# Side-Chain Replacements in a Nanobody Against a Blue Copper Domain

The target is the blue (type 1) copper domain-containing protein from Gammaproteobacteria. All structures and binding outcomes here are computed estimates, not measurements, and would need experimental confirmation. Residues are numbered sequentially along each chain.

Target sequence: MPNKSRARFITSIFILAFSFGVAQAGEHEIGMAGWEFNPAELTITAGETVVWYNDDDTNHDIAFEIEFENAPTLEKPHKVRSTKRYAMTFNQPGIYRYTCKIHRDYDMKGVIIVKEADK

Starting nanobody, the first working design: QVQLAESGGGLVQAGGSLRLSCAASGRTSDIDKMGWFRQAPGKERDFVAGINLGTGSTYYADSVKGRFTITRDNYKNTLYLQMDSLKPEDTAVYYCKGVLKPPGSPRFDNVWGQGTLVTVSS

A model of the two together, with the target as the first chain:
């Protein structure tokens, strides 16, 4: 079955397969130090990932004001120890406000704005 | 690069006063916040007082409110801690901390001074 169009089609599939190995596009960084999330307001597209890095030498946590999926809440915050990180993927459009419960008295808060995906 | 140098520590009687200084040098425009921490022997380093350099907002640990005052001299790039009504419990090494916000990154850096010893005798 020596079909040259099949060989070219297989080569095209391999080119698409190389595109299939695309890196984790749509990752966004948030730093945590000095009672601040930086940036405090972050806009992303649905399906994208946010990674919080604790750049401080003290603990911080992440607690969302509303319950959704497996997100940490004020009742069950996620502690991020010094030099560690935490990642979340946001699948639904919306406005997600959060705080560091440890440092609420210092107004340590942020917001993730998730827009609809174009594709 | 940012360097911090503390001074003004020493021995003082309970009820007395001291003023600590923290001189910042190098790329001081990267500094977002500054503060004072202290570490007593055998204890963890504790927050004492902090200032947001952009807003001027100040913050104090409950144990020092009303007794300590943090200020900054913008022209000298120097942070001060005025410590009044000192107690033996205030005995510690006091550290100056800078929280840096380098341009072009969401990430932070921290810089610490070497510390200055404050001893409050009974």

## Trial 1: serine 32, valine 108 and leucine 110

Three replacements are made to the binder: aspartate 32 to serine in CDR1, and phenylalanine 108 to valine and asparagine 110 to leucine in CDR3. The predicted outcome for binding is a steep decline, and the working design stands. Phe108 packs across target residues from Gly31 to Asp55, Asn110 hydrogen-bonds to the backbone of target Asp55, and Asp32 sits near the like-charged target Glu36. The variant has no reliable modelled placement. Losing the aromatic ring and the polar amide may both contribute, but the trial cannot separate them.

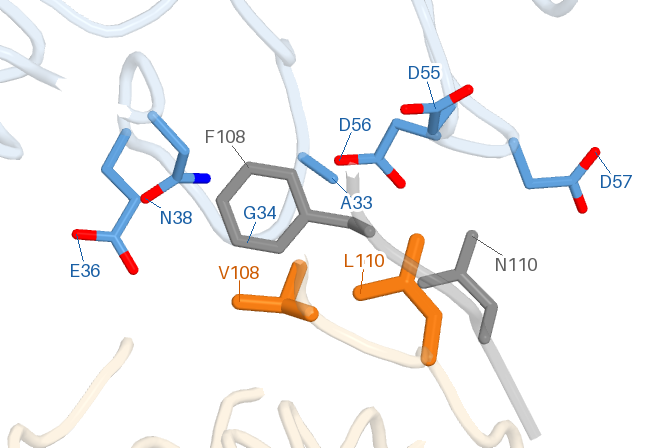
Phenylalanine 108 to valine and asparagine 110 to leucine, near target Ala33, Glu36, Asn38 and Asp55; old side chains are gray, new ones orange and target residues blue. Dashes in these pictures mark polar contacts in a single prediction; only those that persist from model to model count as bonds in the text.

## Trial 2: leucine 33, isoleucine 59 and isoleucine 106

Versus the working design, the variant with lysine 33 to leucine (CDR1), tyrosine 59 to isoleucine (CDR2) and proline 106 to isoleucine (CDR3) is predicted to be the stronger binder, and it becomes the working design. Lys33 forms a salt bridge with target Glu36 and contacts Gly34; Leu33 instead lies against target Trp35 and Glu36. Residue 59 still packs on target Trp35 and Tyr106, and residue 106 keeps its contact with Glu29 and its backbone hydrogen bond to Asn38. Binder Asn52 gains a hydrogen bond to Glu36, while Lys101 loses its salt bridge there. A nonpolar side chain beside Trp35 plausibly helps, though the credit is shared among three replacements.

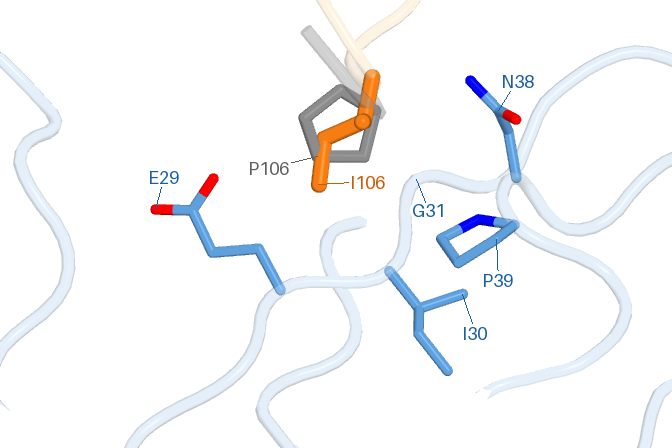
Proline 106 to isoleucine, near target Glu29, Gly31, Asn38 and Pro39.

## Trial 3: phenylalanine 59

As for isoleucine 59 to phenylalanine in CDR2, the binder ends up binding much worse by prediction, so Ile59 stays. The new ring still packs on target Trp35 and Tyr106, and binder Phe47 gains contact with Trp35, but Leu33 loses its contact with target Glu36. The larger side chain may disturb its neighbors; the direct contacts alone do not account for so large a drop.

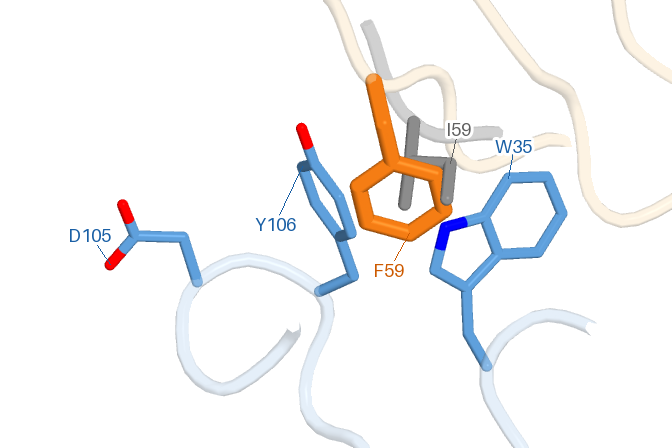
Isoleucine 59 to phenylalanine, near target Trp35, Asp105 and Tyr106.

## Trial 4: glycine 107

The next replacement is arginine 107 to glycine in CDR3. Its predicted affinity is severely compromised, and the working design is kept. Arg107 packs on target Tyr53 and Asp55 and forms a salt bridge with Asp55. Glycine has no side chain to do either, and the model offers no dependable placement for the variant. Loss of the positive charge opposite Asp55 is the likely reason.

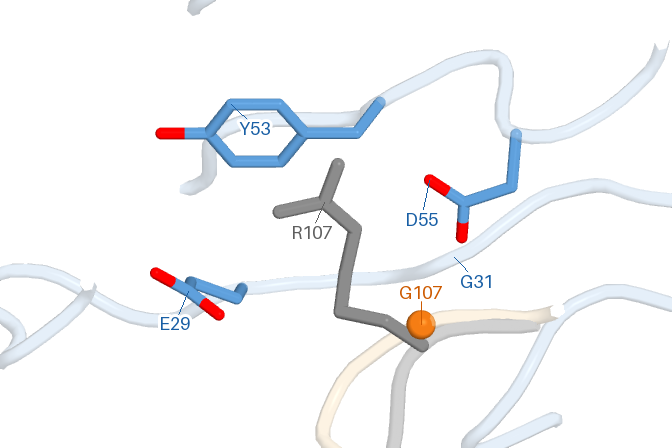
Arginine 107 to glycine, laid onto the earlier design's pose, near target Glu29, Gly31, Tyr53 and Asp55.

## Trial 5: proline 50, leucine 51 and threonine 59

When introduced together into CDR2, glycine 50 to proline, isoleucine 51 to leucine and isoleucine 59 to threonine are predicted to impair binding to the target strongly. None is carried forward. Pro50 packs on target Trp35, where Gly50 makes only slight contact, and Leu51 has no lasting contact. Thr59 keeps target Tyr106 but loses Trp35. Binder Leu33 and Val99 both gain contact with Gly34. The smaller, more polar threonine may weaken the nonpolar contact, but the three effects remain entangled.

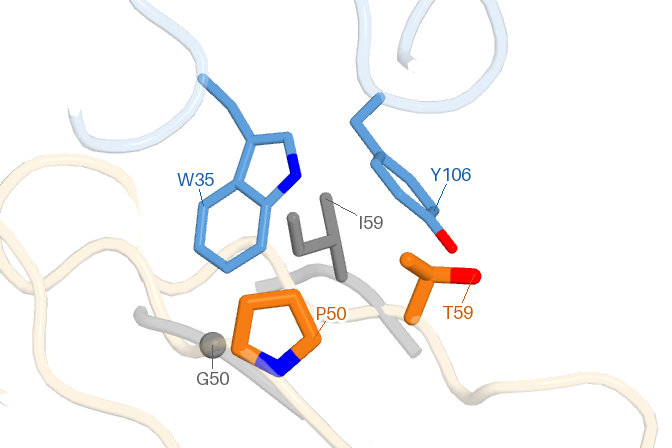
Isoleucine 59 to threonine and glycine 50 to proline, near target Trp35 and Tyr106.

## Trial 6: aspartate 52, glycine 105 and arginine 108

Three replacements are made to the binder: asparagine 52 to aspartate in CDR2, and serine 105 to glycine and phenylalanine 108 to arginine in CDR3. The outcome for binding is a large predicted decline, and the working design is unchanged. Asn52 hydrogen-bonds to target Glu36, Ser105 lightly contacts Asn38, and Phe108 packs on Gly31, Met32, Ala33, Asn38 and Asp55. No new contacts can be read with confidence. Aspartate would bring a negative charge towards Glu36, a plausible but unisolated fault.

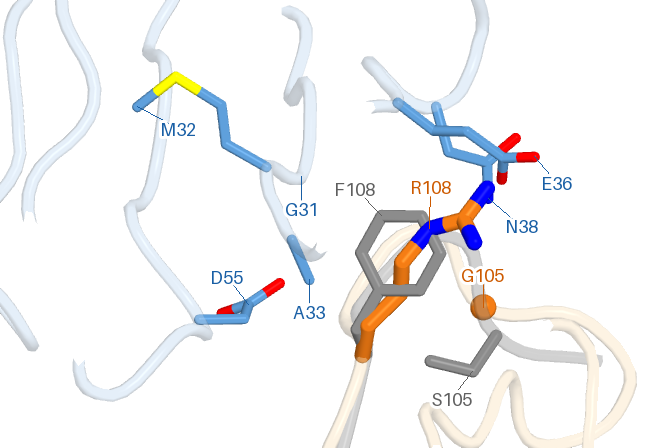
Phenylalanine 108 to arginine and serine 105 to glycine, laid onto the earlier design's pose, near target Gly31, Ala33, Asn38 and Asp55.

## Trial 7: threonine 32

Versus the working design, the variant with aspartate 32 to threonine in CDR1 is predicted to be much the weaker binder, and Asp32 is retained. This is surprising on charge grounds: Asp32 lies near the like-charged target Glu36, whereas Thr32 hydrogen-bonds to it. Leu33 shifts its contact from Glu36 to Gly34, which Val99 also reaches. These contacts do not explain the loss.

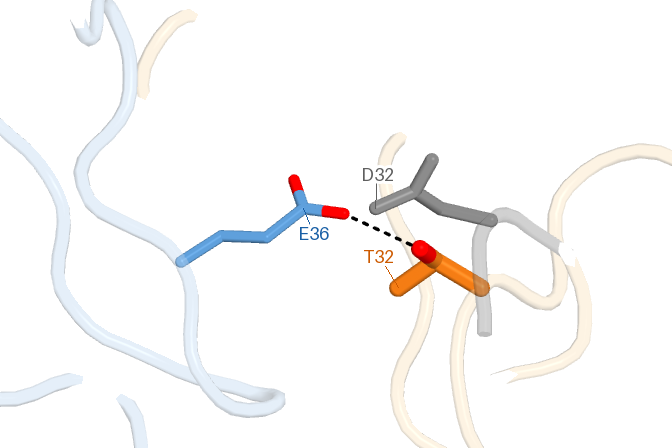
Aspartate 32 to threonine, near target Glu36.

## Trial 8: tryptophan 108

As for phenylalanine 108 to tryptophan in CDR3, the binder ends up binding far worse in the prediction, and Phe108 remains. Trp108 still packs on target Gly31, Met32, Ala33 and Asn38 and adds Glu36, but it loses both its packing on Asp55 and the backbone hydrogen bond there. Elsewhere, binder Phe47 gains Trp35, and binder Asp62 comes near the like-charged target Asp105. The larger aromatic side chain probably fits this site less well.

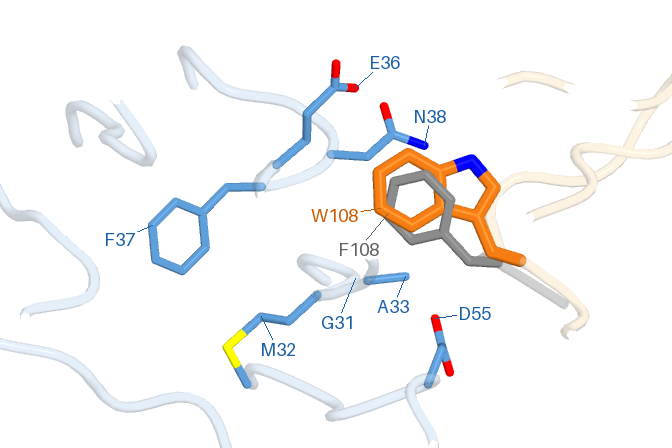
Phenylalanine 108 to tryptophan, near target Gly31, Ala33, Glu36, Asn38 and Asp55.

## Trial 9: isoleucine 33, arginine 97 and tyrosine 107

This variant combines leucine 33 to isoleucine in CDR1 with lysine 97 to arginine and arginine 107 to tyrosine in CDR3. Its predicted affinity is badly compromised, and all three are dropped. Leu33 contacts target Trp35 and Glu36, Lys97 forms salt bridges with Asp56 and Asp57, and Arg107 pairs with Asp55. The variant's own contacts cannot be modelled reliably. Tyrosine lacks the positive charge that faces Asp55, a possible cause that this combination does not isolate.

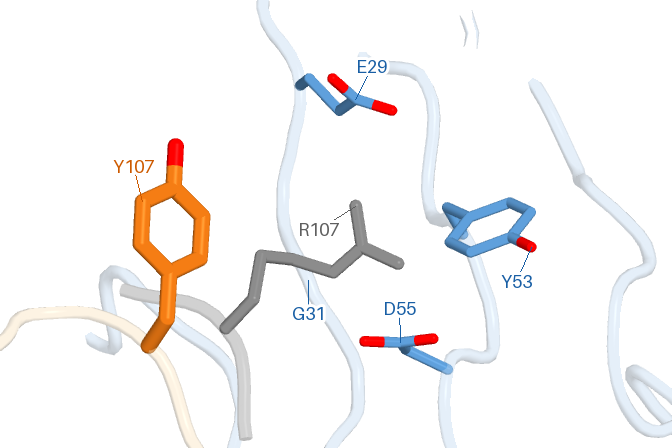
Arginine 107 to tyrosine, near target Glu29, Gly31, Tyr53 and Asp55.

## Trial 10: glycine 52

When introduced into this binder, asparagine 52 to glycine in CDR2 is predicted to impair binding to the target heavily, so Asn52 stays. Asn52 hydrogen-bonds to target Glu36; Gly52 makes only slight contact with Trp35. With a single replacement, the loss belongs to this position, and the missing polar side chain is the likely reason.

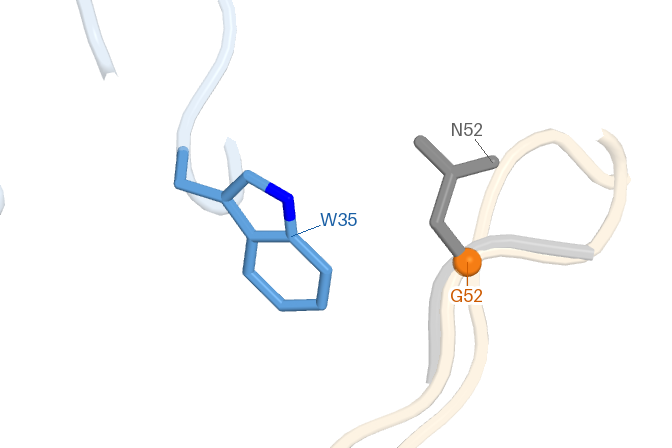
Asparagine 52 to glycine, with the old binder laid onto the new pose, near target Trp35.

## Trial 11: histidine 97

One change is made to the binder: lysine 97 to histidine in CDR3. The predicted outcome for binding is a pronounced decline, and Lys97 is kept. Its salt bridges with target Asp56 and Asp57 disappear, leaving His97 in slight contact with Asp56, while binder Phe47 loses Tyr106. Histidine is mostly neutral near physiological pH, so it probably answers this acidic pair poorly.

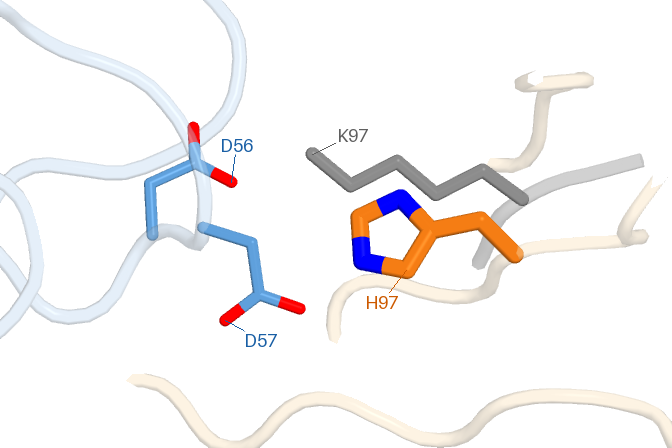
Lysine 97 to histidine, near target Asp56 and Asp57.

## Trial 12: lysine 33, tyrosine 59 and tyrosine 108

Versus the working design, the variant with leucine 33 to lysine (CDR1), isoleucine 59 to tyrosine (CDR2) and phenylalanine 108 to tyrosine (CDR3) is predicted to be far weaker, and it is set aside. Leu33 and Ile59 both contact target Trp35, and Phe108 covers the stretch from Gly31 to Asn38 as well as Asp55. The new arrangement is too uncertain to read. The added polarity may suit these contacts poorly, though no single replacement can be blamed.

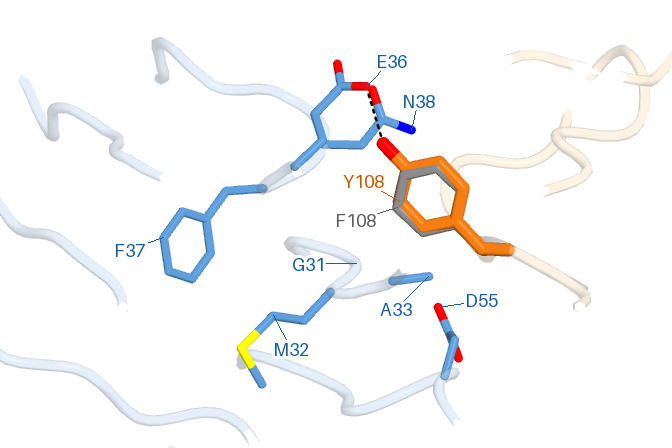
Phenylalanine 108 to tyrosine, near target Gly31, Ala33, Glu36, Asn38 and Asp55.

## Trial 13: asparagine 32, leucine 51 and aspartate 52

As for aspartate 32 to asparagine in CDR1 with isoleucine 51 to leucine and asparagine 52 to aspartate in CDR2, the binder ends up binding much worse by prediction. The working design holds. Asn32 gains a hydrogen bond to target Glu36, but Asp52 loses the one Asn52 made and only grazes Trp35, as does residue 51 before and after. Leu33 also loses Glu36. Repulsion between Asp52 and Glu36 may contribute.

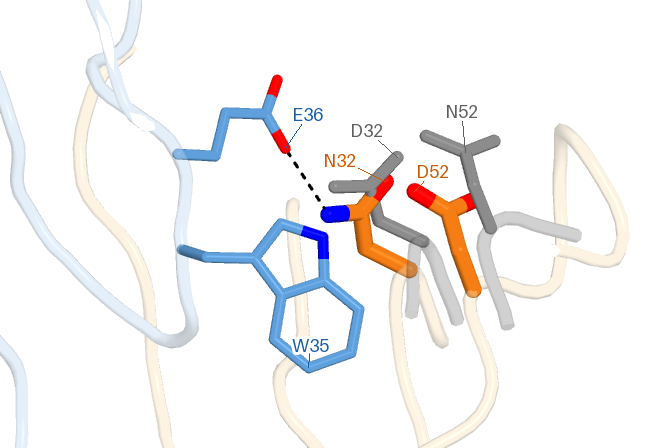
Asparagine 52 to aspartate and aspartate 32 to asparagine, near target Trp35 and Glu36.

## Trial 14: threonine 106

The replacement is isoleucine 106 to threonine in CDR3. Predicted affinity is essentially unaltered, and the working design keeps Ile106. Ile106 packs on target Glu29 and makes a backbone hydrogen bond to Asn38. Thr106 packs on Pro39 instead and forms a backbone-to-backbone hydrogen bond with Gly31. Binder Ser105 takes up a backbone hydrogen bond to Asn38, and Phe108 gains Glu36. The new contacts probably offset those lost.

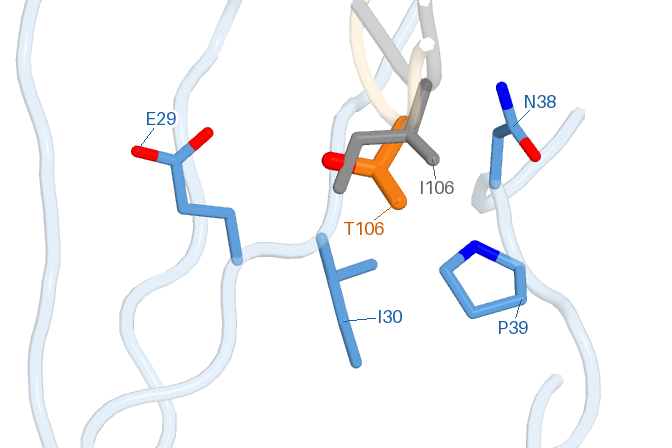
Isoleucine 106 to threonine, near target Glu29, Ile30, Asn38 and Pro39.

## Trial 15: proline 106

When introduced into this binder, isoleucine 106 to proline, which restores the starting residue in CDR3, is predicted to improve binding to the target. It is carried forward. Both residues pack on target Glu29 and make a backbone hydrogen bond to Asn38, so the contacts do not explain the gain. The result does suggest that the improvement in trial 2 did not depend on Ile106.

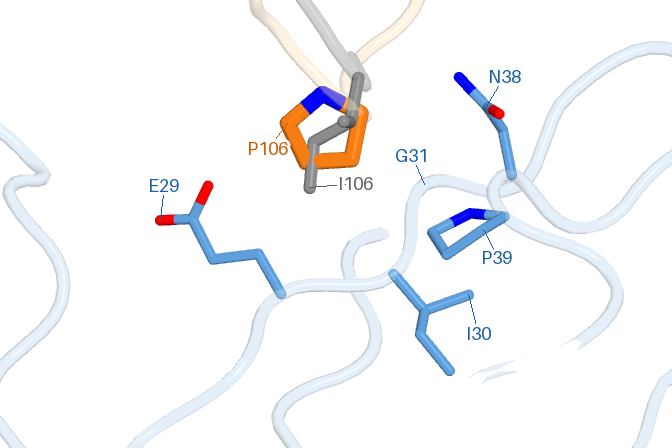
Isoleucine 106 to proline, near target Glu29, Gly31, Asn38 and Pro39.

## Trial 16: isoleucine 99

One change is made to the binder: valine 99 to isoleucine in CDR3. The predicted outcome for binding is no real change, and Val99 stays. Val99 lightly touches target Ala33 and Gly34; Ile99 packs more firmly on Ala33. The two side chains are both nonpolar and close in size, which likely explains the similar result.

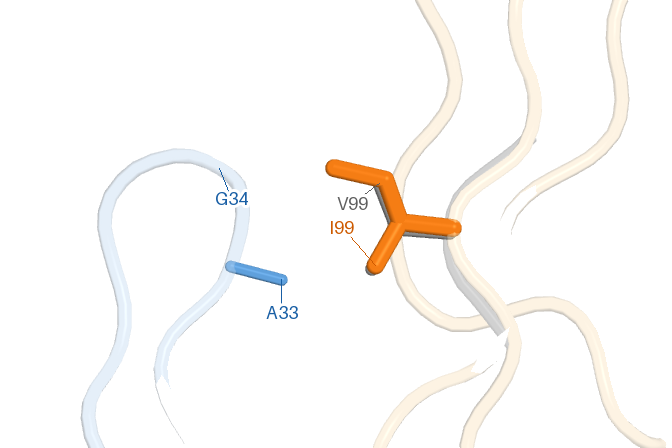
Valine 99 to isoleucine, near target Ala33 and Gly34.

## Trial 17: glycine 97, arginine 105 and glutamate 106

Versus the working design, the variant with lysine 97 to glycine, serine 105 to arginine and proline 106 to glutamate, all in CDR3, is predicted to be a much weaker binder. None is adopted. Lys97 pairs with target Asp56 and Asp57, Ser105 lightly contacts Asn38, and Pro106 packs on Glu29. The variant's contacts cannot be placed with confidence. Removing a positive charge near two aspartates is a likely contributor, but not an isolated one.

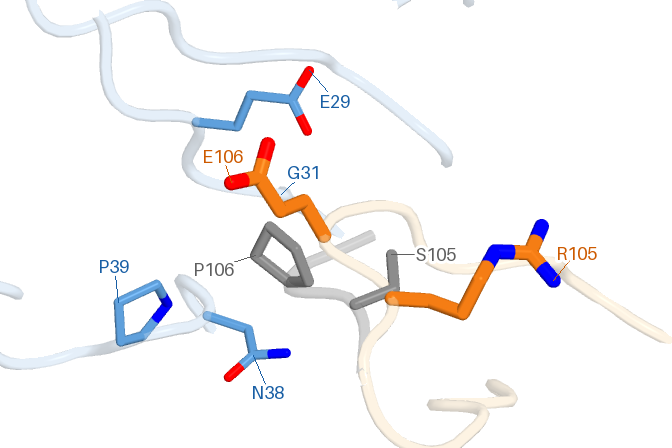
Proline 106 to glutamate and serine 105 to arginine, laid onto the earlier design's pose, near target Glu29, Gly31, Asn38 and Pro39.

## Trial 18: phenylalanine 52

As for asparagine 52 to phenylalanine in CDR2, the binder ends up binding far worse by prediction, and Asn52 remains. Phe52 packs on target Glu36 but cannot replace the side-chain hydrogen bond. Phe47 gains Trp35 and Val99 gains firmer contact with Ala33 and Gly34, while Leu33 loses Glu36. A nonpolar ring is probably a poor partner for the charged glutamate.

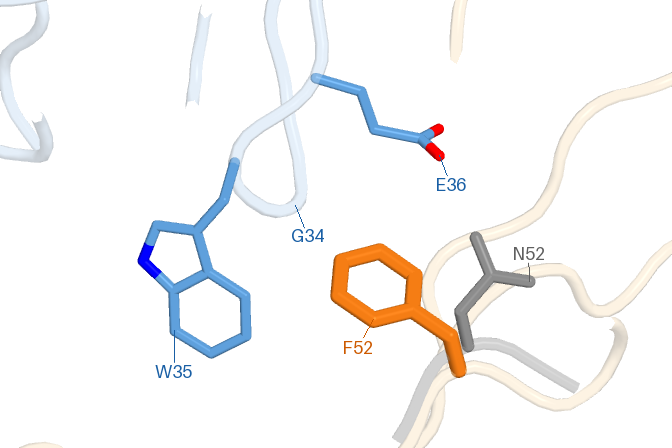
Asparagine 52 to phenylalanine, near target Gly34, Trp35 and Glu36.

## The final design

The best design overall is the one reached in trial 15. It differs from the starting nanobody only at Leu33 and Ile59, and is predicted to bind better than it.

Final sequence: QVQLAESGGGLVQAGGSLRLSCAASGRTSDIDLMGWFRQAPGKERDFVAGINLGTGSTIYADSVKGRFTITRDNYKNTLYLQMDSLKPEDTAVYYCKGVLKPPGSPRFDNVWGQGTLVTVSS

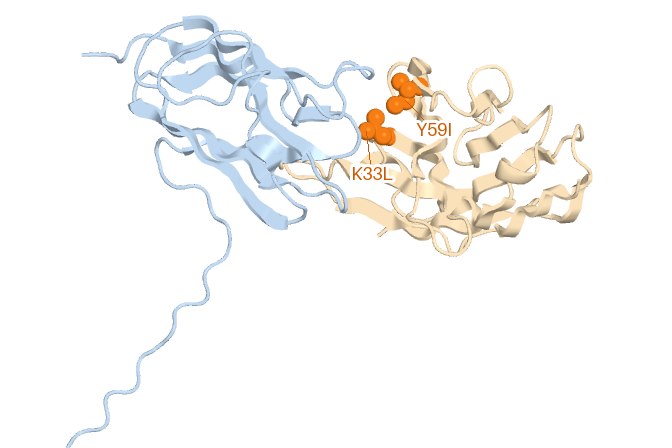
The whole final complex, with the target pale blue, the binder pale orange and the side chains that differ from the start shown as orange spheres.

## What this target wants from a binder

The predictions favor positive charge opposite the target's acidic loop: Lys97 facing Asp56 and Asp57, and Arg107 facing Asp55. Histidine 97 and glycine 107 each fail alone; arginine 97 is tried only in company, so it remains open.

At position 108, phenylalanine is favored across the stretch from Gly31 to Asp55. Tryptophan fails alone, while valine, arginine and tyrosine fail only within combinations. At position 52, asparagine is favored for its hydrogen bond to Glu36: glycine and phenylalanine each fail alone, and aspartate fails twice in company.

Beside Trp35, the predictions favor leucine 33 and isoleucine 59 as a pair, without showing how much each contributes. Phenylalanine 59 is best avoided. Position 106 favors proline over isoleucine, with threonine about equal to isoleucine, and position 99 accepts valine or isoleucine.

Asp32 is a caution against judging by charge alone. It sits near Glu36, yet replacing it with threonine is predicted to be costly, for reasons the contacts do not reveal.